Sequence changes in a minibinder against a VRR-NUC domain-containing protein

The target is a VRR-NUC domain-containing protein from Candidatus Magasanikbacteria.

Target sequence: MRPKSLKEKQIRQQVISYIKMKGYFWWYNLQGLGCFLGLPDIFLLCKGQLLGIEFKTEKGMQSDMQKNFEQLFGEHGGLYYVVRKLEDFLEIEKIFNYKIWRKSSISKSTS
Starting minibinder: SKDEKALRKSFKKFSKKQLKQMVDFFKPMLKYITGNIVKALILFLLPQMKNPELNDFIEEVKKAKPKQPKEQMKMMVKILKEILAE

Modelled complex:
């Protein structure tokens, strides 16, 4: 029995394939352990930032335990994203690009 | 120690495959992420093991100073590896 839809599995596989092609450091969270609920599907480590990524279909909703993780993780400096299509991850990748953040820092210092 | 005994009791109920997955999950965090995030992960995961003997350890983690969560996770990984070696 599948806990997630075939469409969600396809989105996850597509995005993870992209992540692998880019050579990012990532790993699956504790899969197959029935006692640990609410973790995102993967962690991704980029430039010292730990990203939790949860894959959902367009209509997919976070469970209460996933929302609890998101809140706790964010309070402690983690970043959490729900990804519904490859384009969502590409936007995250763009935000997380250090060159883009450097340009923003220059703009911030105009005062 | 009391914390080590409680952790060992809780971890021994998992299969060796599951314990290996836990080591692979936790070990990168010792190297690459902040103690604050490590603290969040411990506080999210350990209560789900439903072992009252862990309550004191969980309270220690809640009160931990910035460097302590990594030492606490290091102890968890050590115990996982010891059980795997048995």
């Amino acid at each position: 029995m599948r806990p997630k839809s075939l469409k969600e599995k396809q989105i996850r596989q597509q995005v993870i394939s992209y992540i692998k092609m880019k050579g990012y450091f990532w790993w699956y969270n504790l899969q197959g352990l029935g006692c640990f609920l609410g973790l995102p599907d993967i962690f991704l480590l980029c430039k010292g930032q730990l990203l939790g990524i949860e894959f959902k279909t367009e209509k997919g909703m976070q469970s209460d335990m996933q929302k609890n993780f998101e809140q706790l993780f964010g309070e402690h400096g983690g970043l959490y994203y729900v990804v519904r299509k490859l384009e969502d991850f590409l936007e995250i990748e763009k935000i997380f690009n250090y060159k883009i953040w450097r340009k923003s820092s220059i703009s911030k210092s105009t005062s | 120690s009391k914390d080590e005994k409680a952790l060992r009791k809780s971890f021994k109920k998992f299969s060796k495959k599951q314990l290996k997955q836990m080591v692979d999950f936790f070990k990168p965090m010792l190297k690459y992420i902040t103690g604050n995030i490590v603290k969040a992960l411990i506080l999210f995961l350990l209560p789900q093991m439903k072992n009252p003997e862990l309550n004191d350890f969980i309270e220690e983690v809640k009160k931990a100073k910035p460097k302590q969560p990594k030492e606490q996770m290091k102890m968890m990984v050590k115990i996982l590896k010891e059980i795997l070696a048995e």

The structures described here, and the direction of every change in binding, come from computation and have not been confirmed by experiment.

Trial 1. Next to the starting design, which is the first working design, the P28K variant is predicted to bind the target better. Pro28, on the binder's second helix, packs against Phe25 and Trp27 of the target; Lys28 keeps only Trp27. Elsewhere, binder Phe14 gains target Phe36 and binder Ala40 loses target Leu72. Lysine may suit this spot because its long chain can rest on an aromatic ring while its charge stays in water. P28K is carried forward.

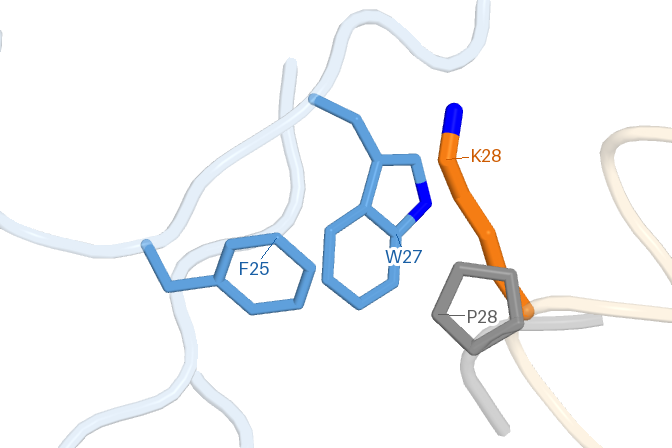
Close-up of P28K, with the old side chain in gray, the new one in orange and target residues Phe25 and Trp27 in blue. In every panel, a dashed line is a polar contact in that particular model; the description keeps to bonds found in a majority of the models.

Trial 2. Owing to F14H + M22E, the modelled complex weakens greatly. In the working design, Phe14, in a loop, packs on target Cys35 and Phe36, and Met22, on helix 2, packs on target Leu33 and Phe36. Neither new residue has a reliable predicted position. The pair puts polarity and negative charge where two nonpolar side chains were, a likely cause, though the two changes cannot be separated. The working design stays as it is.

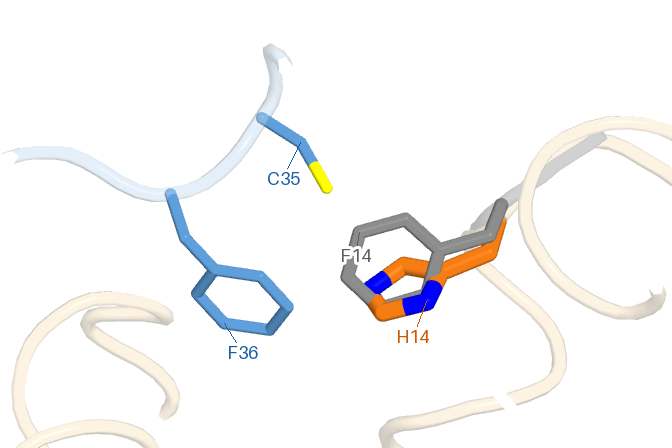
Close-up of F14H, the variant laid onto the earlier design's pose, with target residues Cys35 and Phe36.

Trial 3. When F44Y is put into the binder, predicted affinity for the target falls sharply. Phe44, on helix 3, fills a pocket formed by target Leu37, Gly38, Leu39, Met65, Asn68, Phe69 and Leu72. Tyr44 stays there and its side chain hydrogen-bonds to the backbone of Leu37 and Met65, but it loses Leu39 and Asn68, and binder Leu41 loses target Phe43. Perhaps the added hydroxyl is costly to bury in so nonpolar a pocket. The change is dropped.

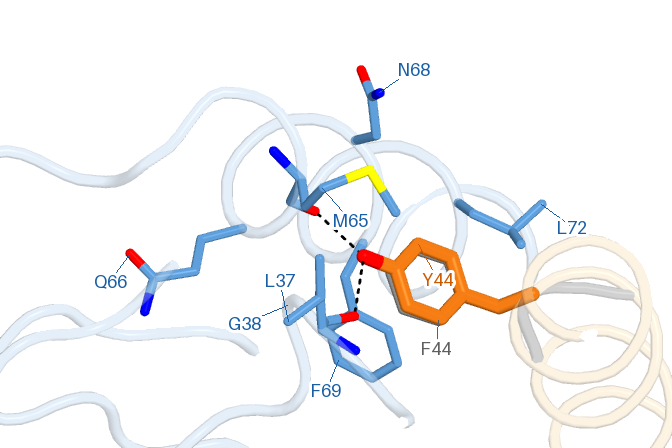
Close-up of F44Y, with target residues Leu37, Gly38, Met65, Gln66, Asn68, Phe69 and Leu72.

Trial 4. Next to the working design, the Y32N + Q48I variant is predicted to bind the target far worse. Tyr32, at the end of helix 2, packs on target Phe25 and Leu45. Gln48, on helix 3, packs on target Phe36 and Met65, and its side chain hydrogen-bonds to the backbone of Leu37. The model places neither replacement with confidence. One change removes an aromatic ring and the other a polar amide; either loss could matter. Phe14, Tyr32 and Gln48 all remain in the working design.

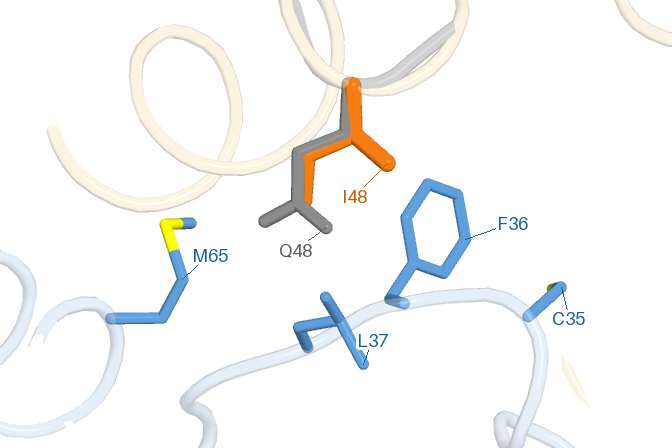
Close-up of Q48I, the variant laid onto the earlier design's pose, with target residues Cys35, Phe36, Leu37 and Met65.

Trial 5. Owing to I33Q, the complex is expected to weaken greatly. Ile33, in the loop between helices 2 and 3, packs on target Trp27 and Leu50; Gln33 keeps only Leu50. Nearby, binder Ile37 loses Leu50 and binder Leu41 loses Phe43, while binder Phe14 gains Leu33. A polar amide is probably a poor fit beside these nonpolar target residues. The working design keeps Ile33.

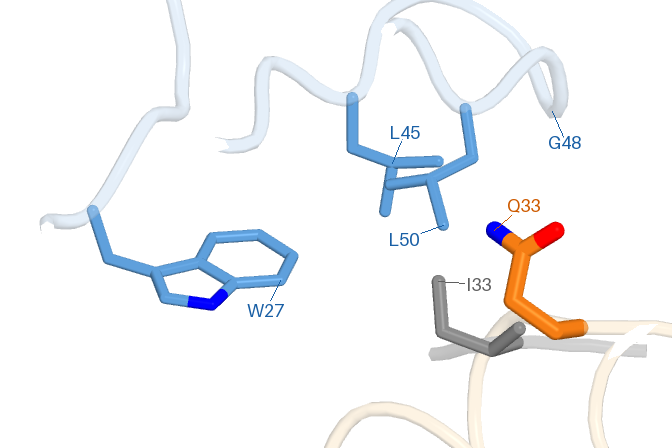
Close-up of I33Q, with target residues Trp27, Leu45, Gly48 and Leu50.

Trial 6. When Q48Y is put into the binder, computed affinity for the target falls sharply. Gln48 touches target Phe36 and Met65 and hydrogen-bonds through its side chain to the backbone of Leu37. No dependable position emerges for Tyr48. Tyrosine is bulkier and lacks the amide, which may be why it cannot stand in for glutamine. The change is not kept.

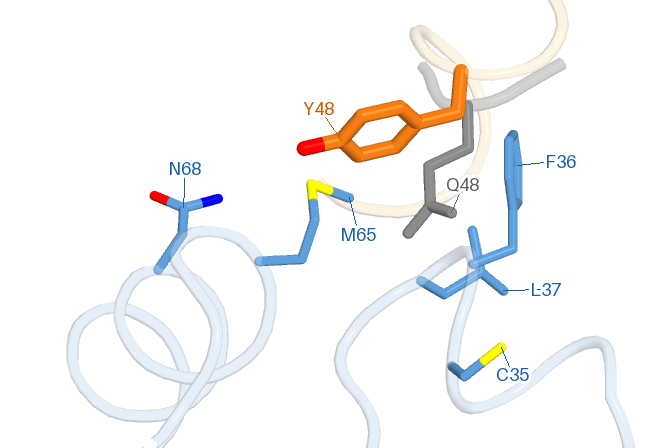
Close-up of Q48Y, with target residues Cys35, Phe36, Leu37, Met65 and Asn68.

Trial 7. Next to the working design, the F25M variant is predicted to bind the target worse, by a plain margin rather than a large one. Phe25, on helix 2, packs on target Asn29 and Phe43, whereas Met25 packs on Leu30 instead. Binder Phe14 also loses Phe36, and binder Leu41 loses Phe43. Methionine is nonpolar too, so the missing aromatic ring is the likelier reason. Phe25 stays.

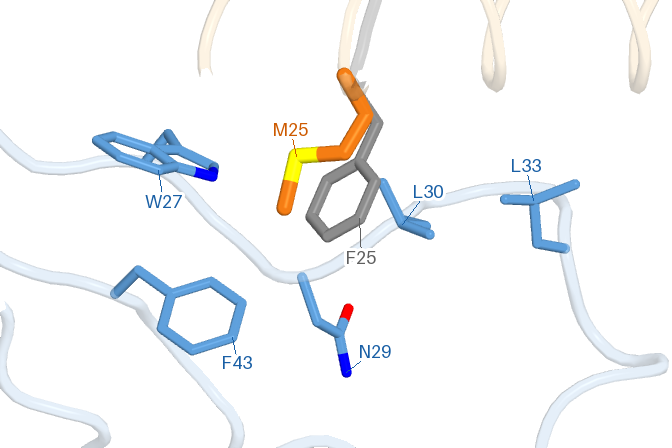
Close-up of F25M, with target residues Trp27, Asn29, Leu30, Leu33 and Phe43.

Trial 8. Owing to Y32M + I33L, the complex is modelled as much weaker. Tyr32 packs on target Phe25 and Leu45, and its neighbor Ile33 on target Trp27 and Leu50. The new side chains cannot be placed reliably. Both are nonpolar and of fair size, so the contacts offer no clear explanation, nor do they show which change does the harm. Neither is adopted.

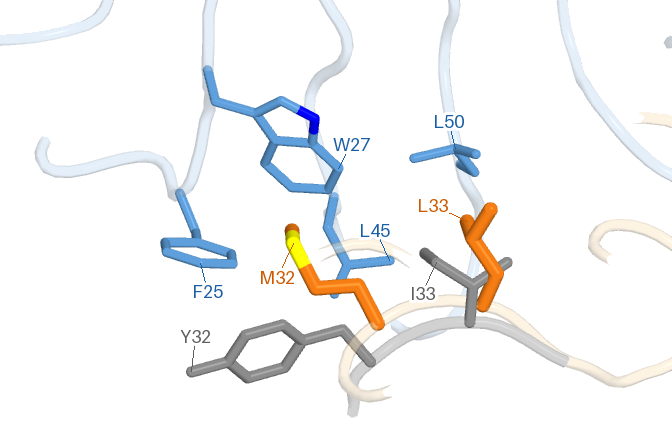
Close-up of Y32M and I33L, the variant laid onto the earlier design's pose, with target residues Phe25, Trp27, Leu45 and Leu50.

Trial 9. When K39N is put into the binder, predicted affinity for the target falls sharply. Lys39, on helix 3, packs on target His76, at the edge of the interface. Asn39 has no trustworthy modelled position. Asparagine is shorter and uncharged, so it may simply not reach His76 as lysine does. Lys39 is retained.

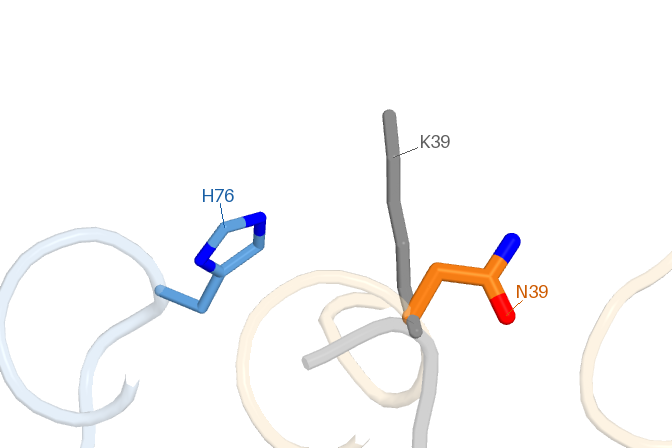
Close-up of K39N, the variant laid onto the earlier design's pose, with target residue His76.

Trial 10. Next to the working design, the K13T variant is predicted to bind the target about equally well. Residue 13, on helix 1, has no lasting contact with the target as either lysine or threonine, which fits the lack of effect. The one difference is that binder Ala40 packs on target Leu72. With no predicted gain, the change is not carried forward.

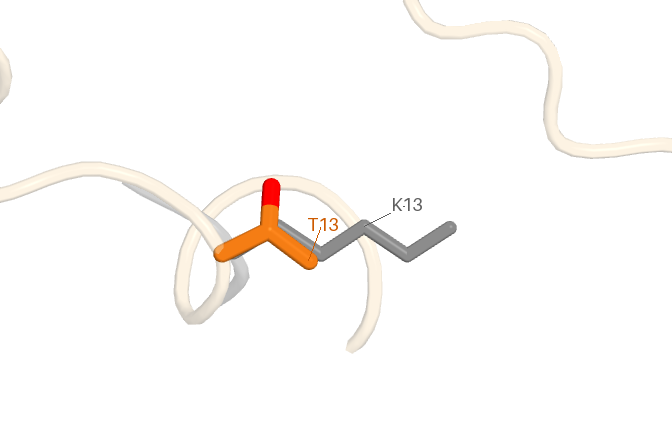
Close-up of K13T, where no target residue is near enough to be drawn.

Trial 11. Owing to N36G, the complex is predicted to weaken greatly. Asn36, at the start of helix 3, makes only marginal contact with target His76, and Gly36 does the same, so the contacts do not account for the drop. Glycine tends to loosen helices, which is one possible reason. Asn36 stays.

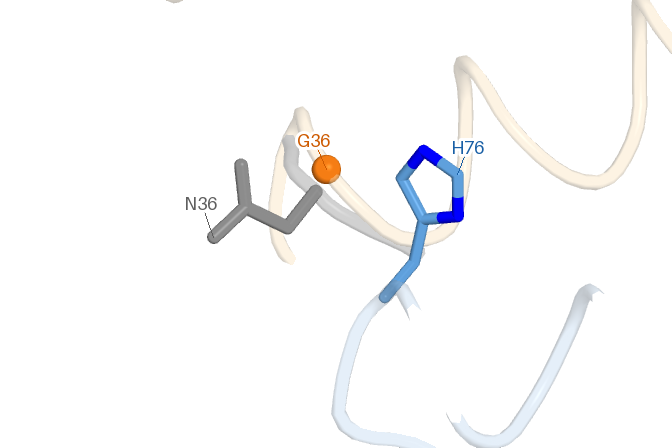
Close-up of N36G, with target residue His76.

Trial 12. When F25H + K39E is put into the binder, expected affinity for the target falls sharply. Phe25 packs on target Asn29 and Phe43, and Lys39 on target His76. Neither His25 nor Glu39 settles into a confident position. Histidine is more polar than phenylalanine, and glutamate reverses lysine's charge; either could hurt, and the pair does not show which. Both are rejected.

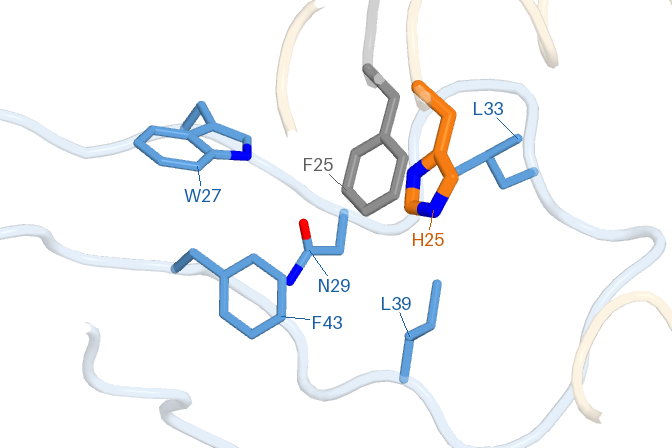
Close-up of F25H, the variant laid onto the earlier design's pose, with target residues Trp27, Asn29, Leu33, Leu39 and Phe43.

Trial 13. Next to the working design, the I33D + Q48V variant is predicted to bind the target far worse. Ile33 packs on target Trp27 and Leu50. Gln48 packs on Phe36 and Met65 and hydrogen-bonds to the backbone of Leu37. The modelled positions of Asp33 and Val48 are too uncertain to interpret. Aspartate brings charge to a nonpolar spot and valine cannot replace the amide's hydrogen bond, so both are suspects. The working design is unchanged.

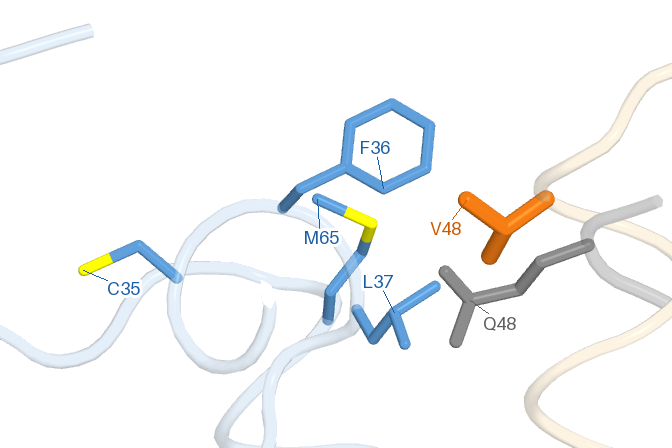
Close-up of Q48V, with target residues Cys35, Phe36, Leu37 and Met65.

Trial 14. Owing to Q21A + I37L, the computed complex weakens greatly. Gln21, on helix 2, hydrogen-bonds through its side chain to the backbone of target Gln31, and Ile37, on helix 3, packs on target Leu50 and Phe73. Both replacements lack a firm predicted position. Alanine cannot form that hydrogen bond, while leucine is close to isoleucine in size and polarity; the contacts do not settle which change is to blame. Neither is kept.

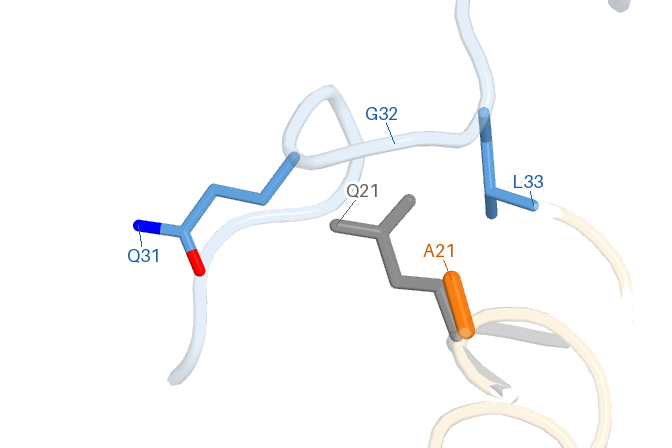
Close-up of Q21A, the variant laid onto the earlier design's pose, with target residues Gln31, Gly32 and Leu33.

Trial 15. When F25L + L43Y is put into the binder, predicted affinity for the target falls sharply. Phe25 packs on target Asn29 and Phe43; Leu43, on helix 3, only grazes target Leu72. The model is unsure where either new side chain goes. The lost ring at position 25 and the added bulk at position 43 are both plausible causes. Phe25 and Leu43 remain.

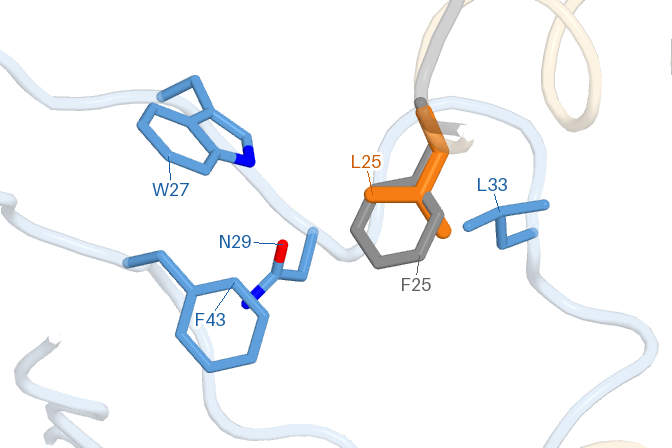
Close-up of F25L, the variant laid onto the earlier design's pose, with target residues Trp27, Asn29, Leu33 and Phe43.

Trial 16. Next to the working design, the Q18L + I33V variant is predicted to bind the target far worse. Gln18, on helix 2, has no steady target contact here, while Ile33 packs on target Trp27 and Leu50. Leu18 and Val33 are both poorly defined in the model. Valine differs little from isoleucine, and the contacts do not explain so large a drop. The variant is set aside.

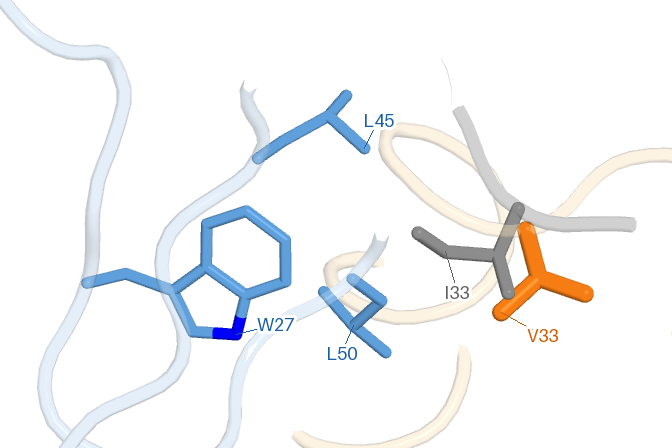
Close-up of I33V, the variant laid onto the earlier design's pose, with target residues Trp27, Leu45 and Leu50.

Trial 17. Owing to M22L + L41A, the complex is expected to weaken greatly. Met22 packs on target Leu33 and Phe36, and Leu41, on helix 3, on target Phe43 and Phe69. Neither Leu22 nor Ala41 has a well-defined predicted place. Alanine's small side chain probably leaves space beside the two phenylalanines, but the share owed to M22L is unknown. Met22 and Leu41 stay.

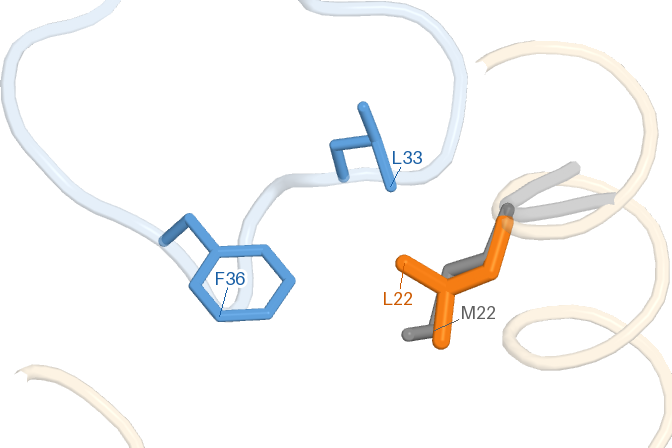
Close-up of M22L, the variant laid onto the earlier design's pose, with target residues Leu33 and Phe36.

Trial 18. When F14V + N36Y is put into the binder, modelled affinity for the target falls sharply. Phe14 packs on target Cys35 and Phe36, and Asn36 lightly touches target His76. The predicted placement of both new residues is doubtful. Valine is smaller than phenylalanine and has no ring, while tyrosine is much larger than asparagine; the effects cannot be told apart. Both changes are discarded.

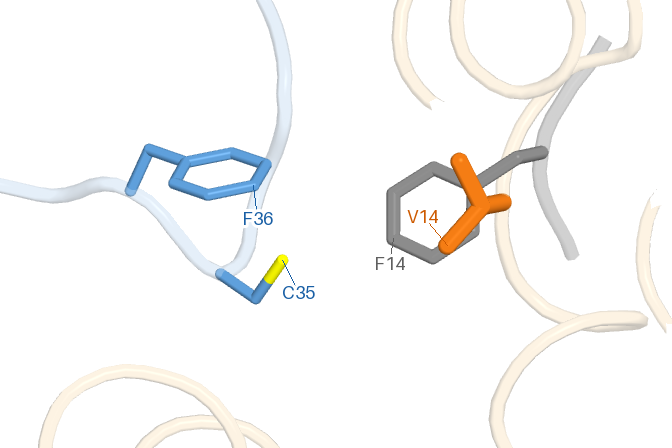
Close-up of F14V, with target residues Cys35 and Phe36.

Trial 19. Next to the working design, the Q21A + I33G variant is predicted to bind the target better. Gln21 gives up its hydrogen bond to the backbone of target Gln31, and Ala21 only brushes Leu30 and Leu33. Ile33 packs on Trp27 and Leu50, while Gly33 scarcely meets Leu50. In return, binder Phe25 gains Leu39, Met29 gains Leu50 and Tyr32 gains Trp27, though Leu41 loses Phe43. Smaller side chains may let these neighbors sit closer to the target, but the pair does not show which change helps. Both are carried forward.

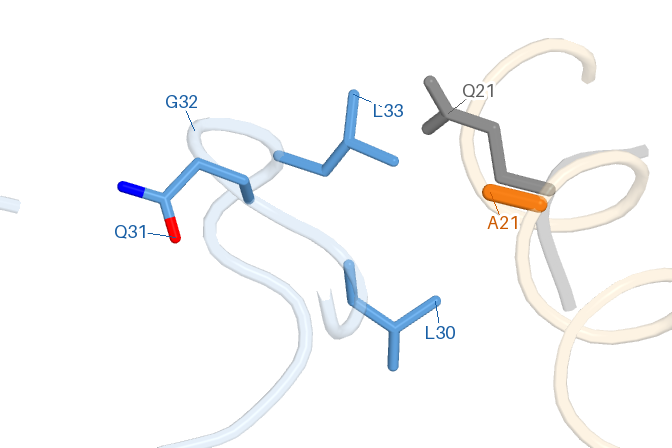
Close-up of Q21A, with target residues Leu30, Gln31, Gly32 and Leu33.

The final design therefore carries P28K + Q21A + I33G and is predicted to bind far better than the starting one, with a confidently modelled interface.

Final design: SKDEKALRKSFKKFSKKQLKAMVDFFKKMLKYGTGNIVKALILFLLPQMKNPELNDFIEEVKKAKPKQPKEQMKMMVKILKEILAE

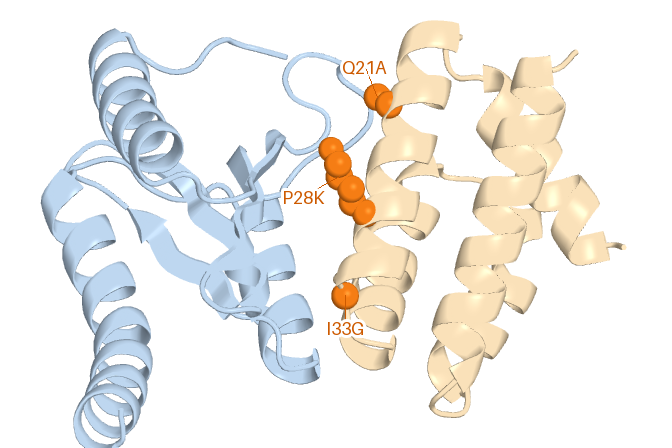
The whole final complex, with the target in pale blue, the binder in pale orange and the side chains that differ from the start as orange spheres.

The predictions favor a binder that lays two helices and a nearby loop residue on a largely nonpolar surface. Phe44 is central: it fills the pocket around target Leu37, Met65, Phe69 and Leu72, and even tyrosine is predicted to cost a great deal. Position 25 favors phenylalanine; methionine alone is worse, and histidine and leucine fail in pairs. Position 48 favors glutamine, whose side chain bonds to the backbone of target Leu37; tyrosine fails alone, isoleucine and valine in pairs.

Lysine is favored at position 28, against target Trp27, and at position 39, beside His76, where asparagine fails alone and glutamate in a pair. Asn36 is best left alone, since glycine is costly there. Phe14, Met22, Tyr32, Ile37 and Leu41 supply nonpolar or aromatic contact, but their replacements are tried only in pairs, so their individual worth is less certain.

Position 33 needs care. Glutamine fails alone, and aspartate, leucine and valine fail in pairs, yet glycine succeeds alongside Q21A. Since Q21A also appears in a failed pair with I37L, neither half of the successful pair is proven helpful by itself. Position 13, away from the target, tolerates threonine. Above all, the predictions advise against placing polar or charged groups among the nonpolar contacts, and against trading away the ring at position 25 or the amide at position 48.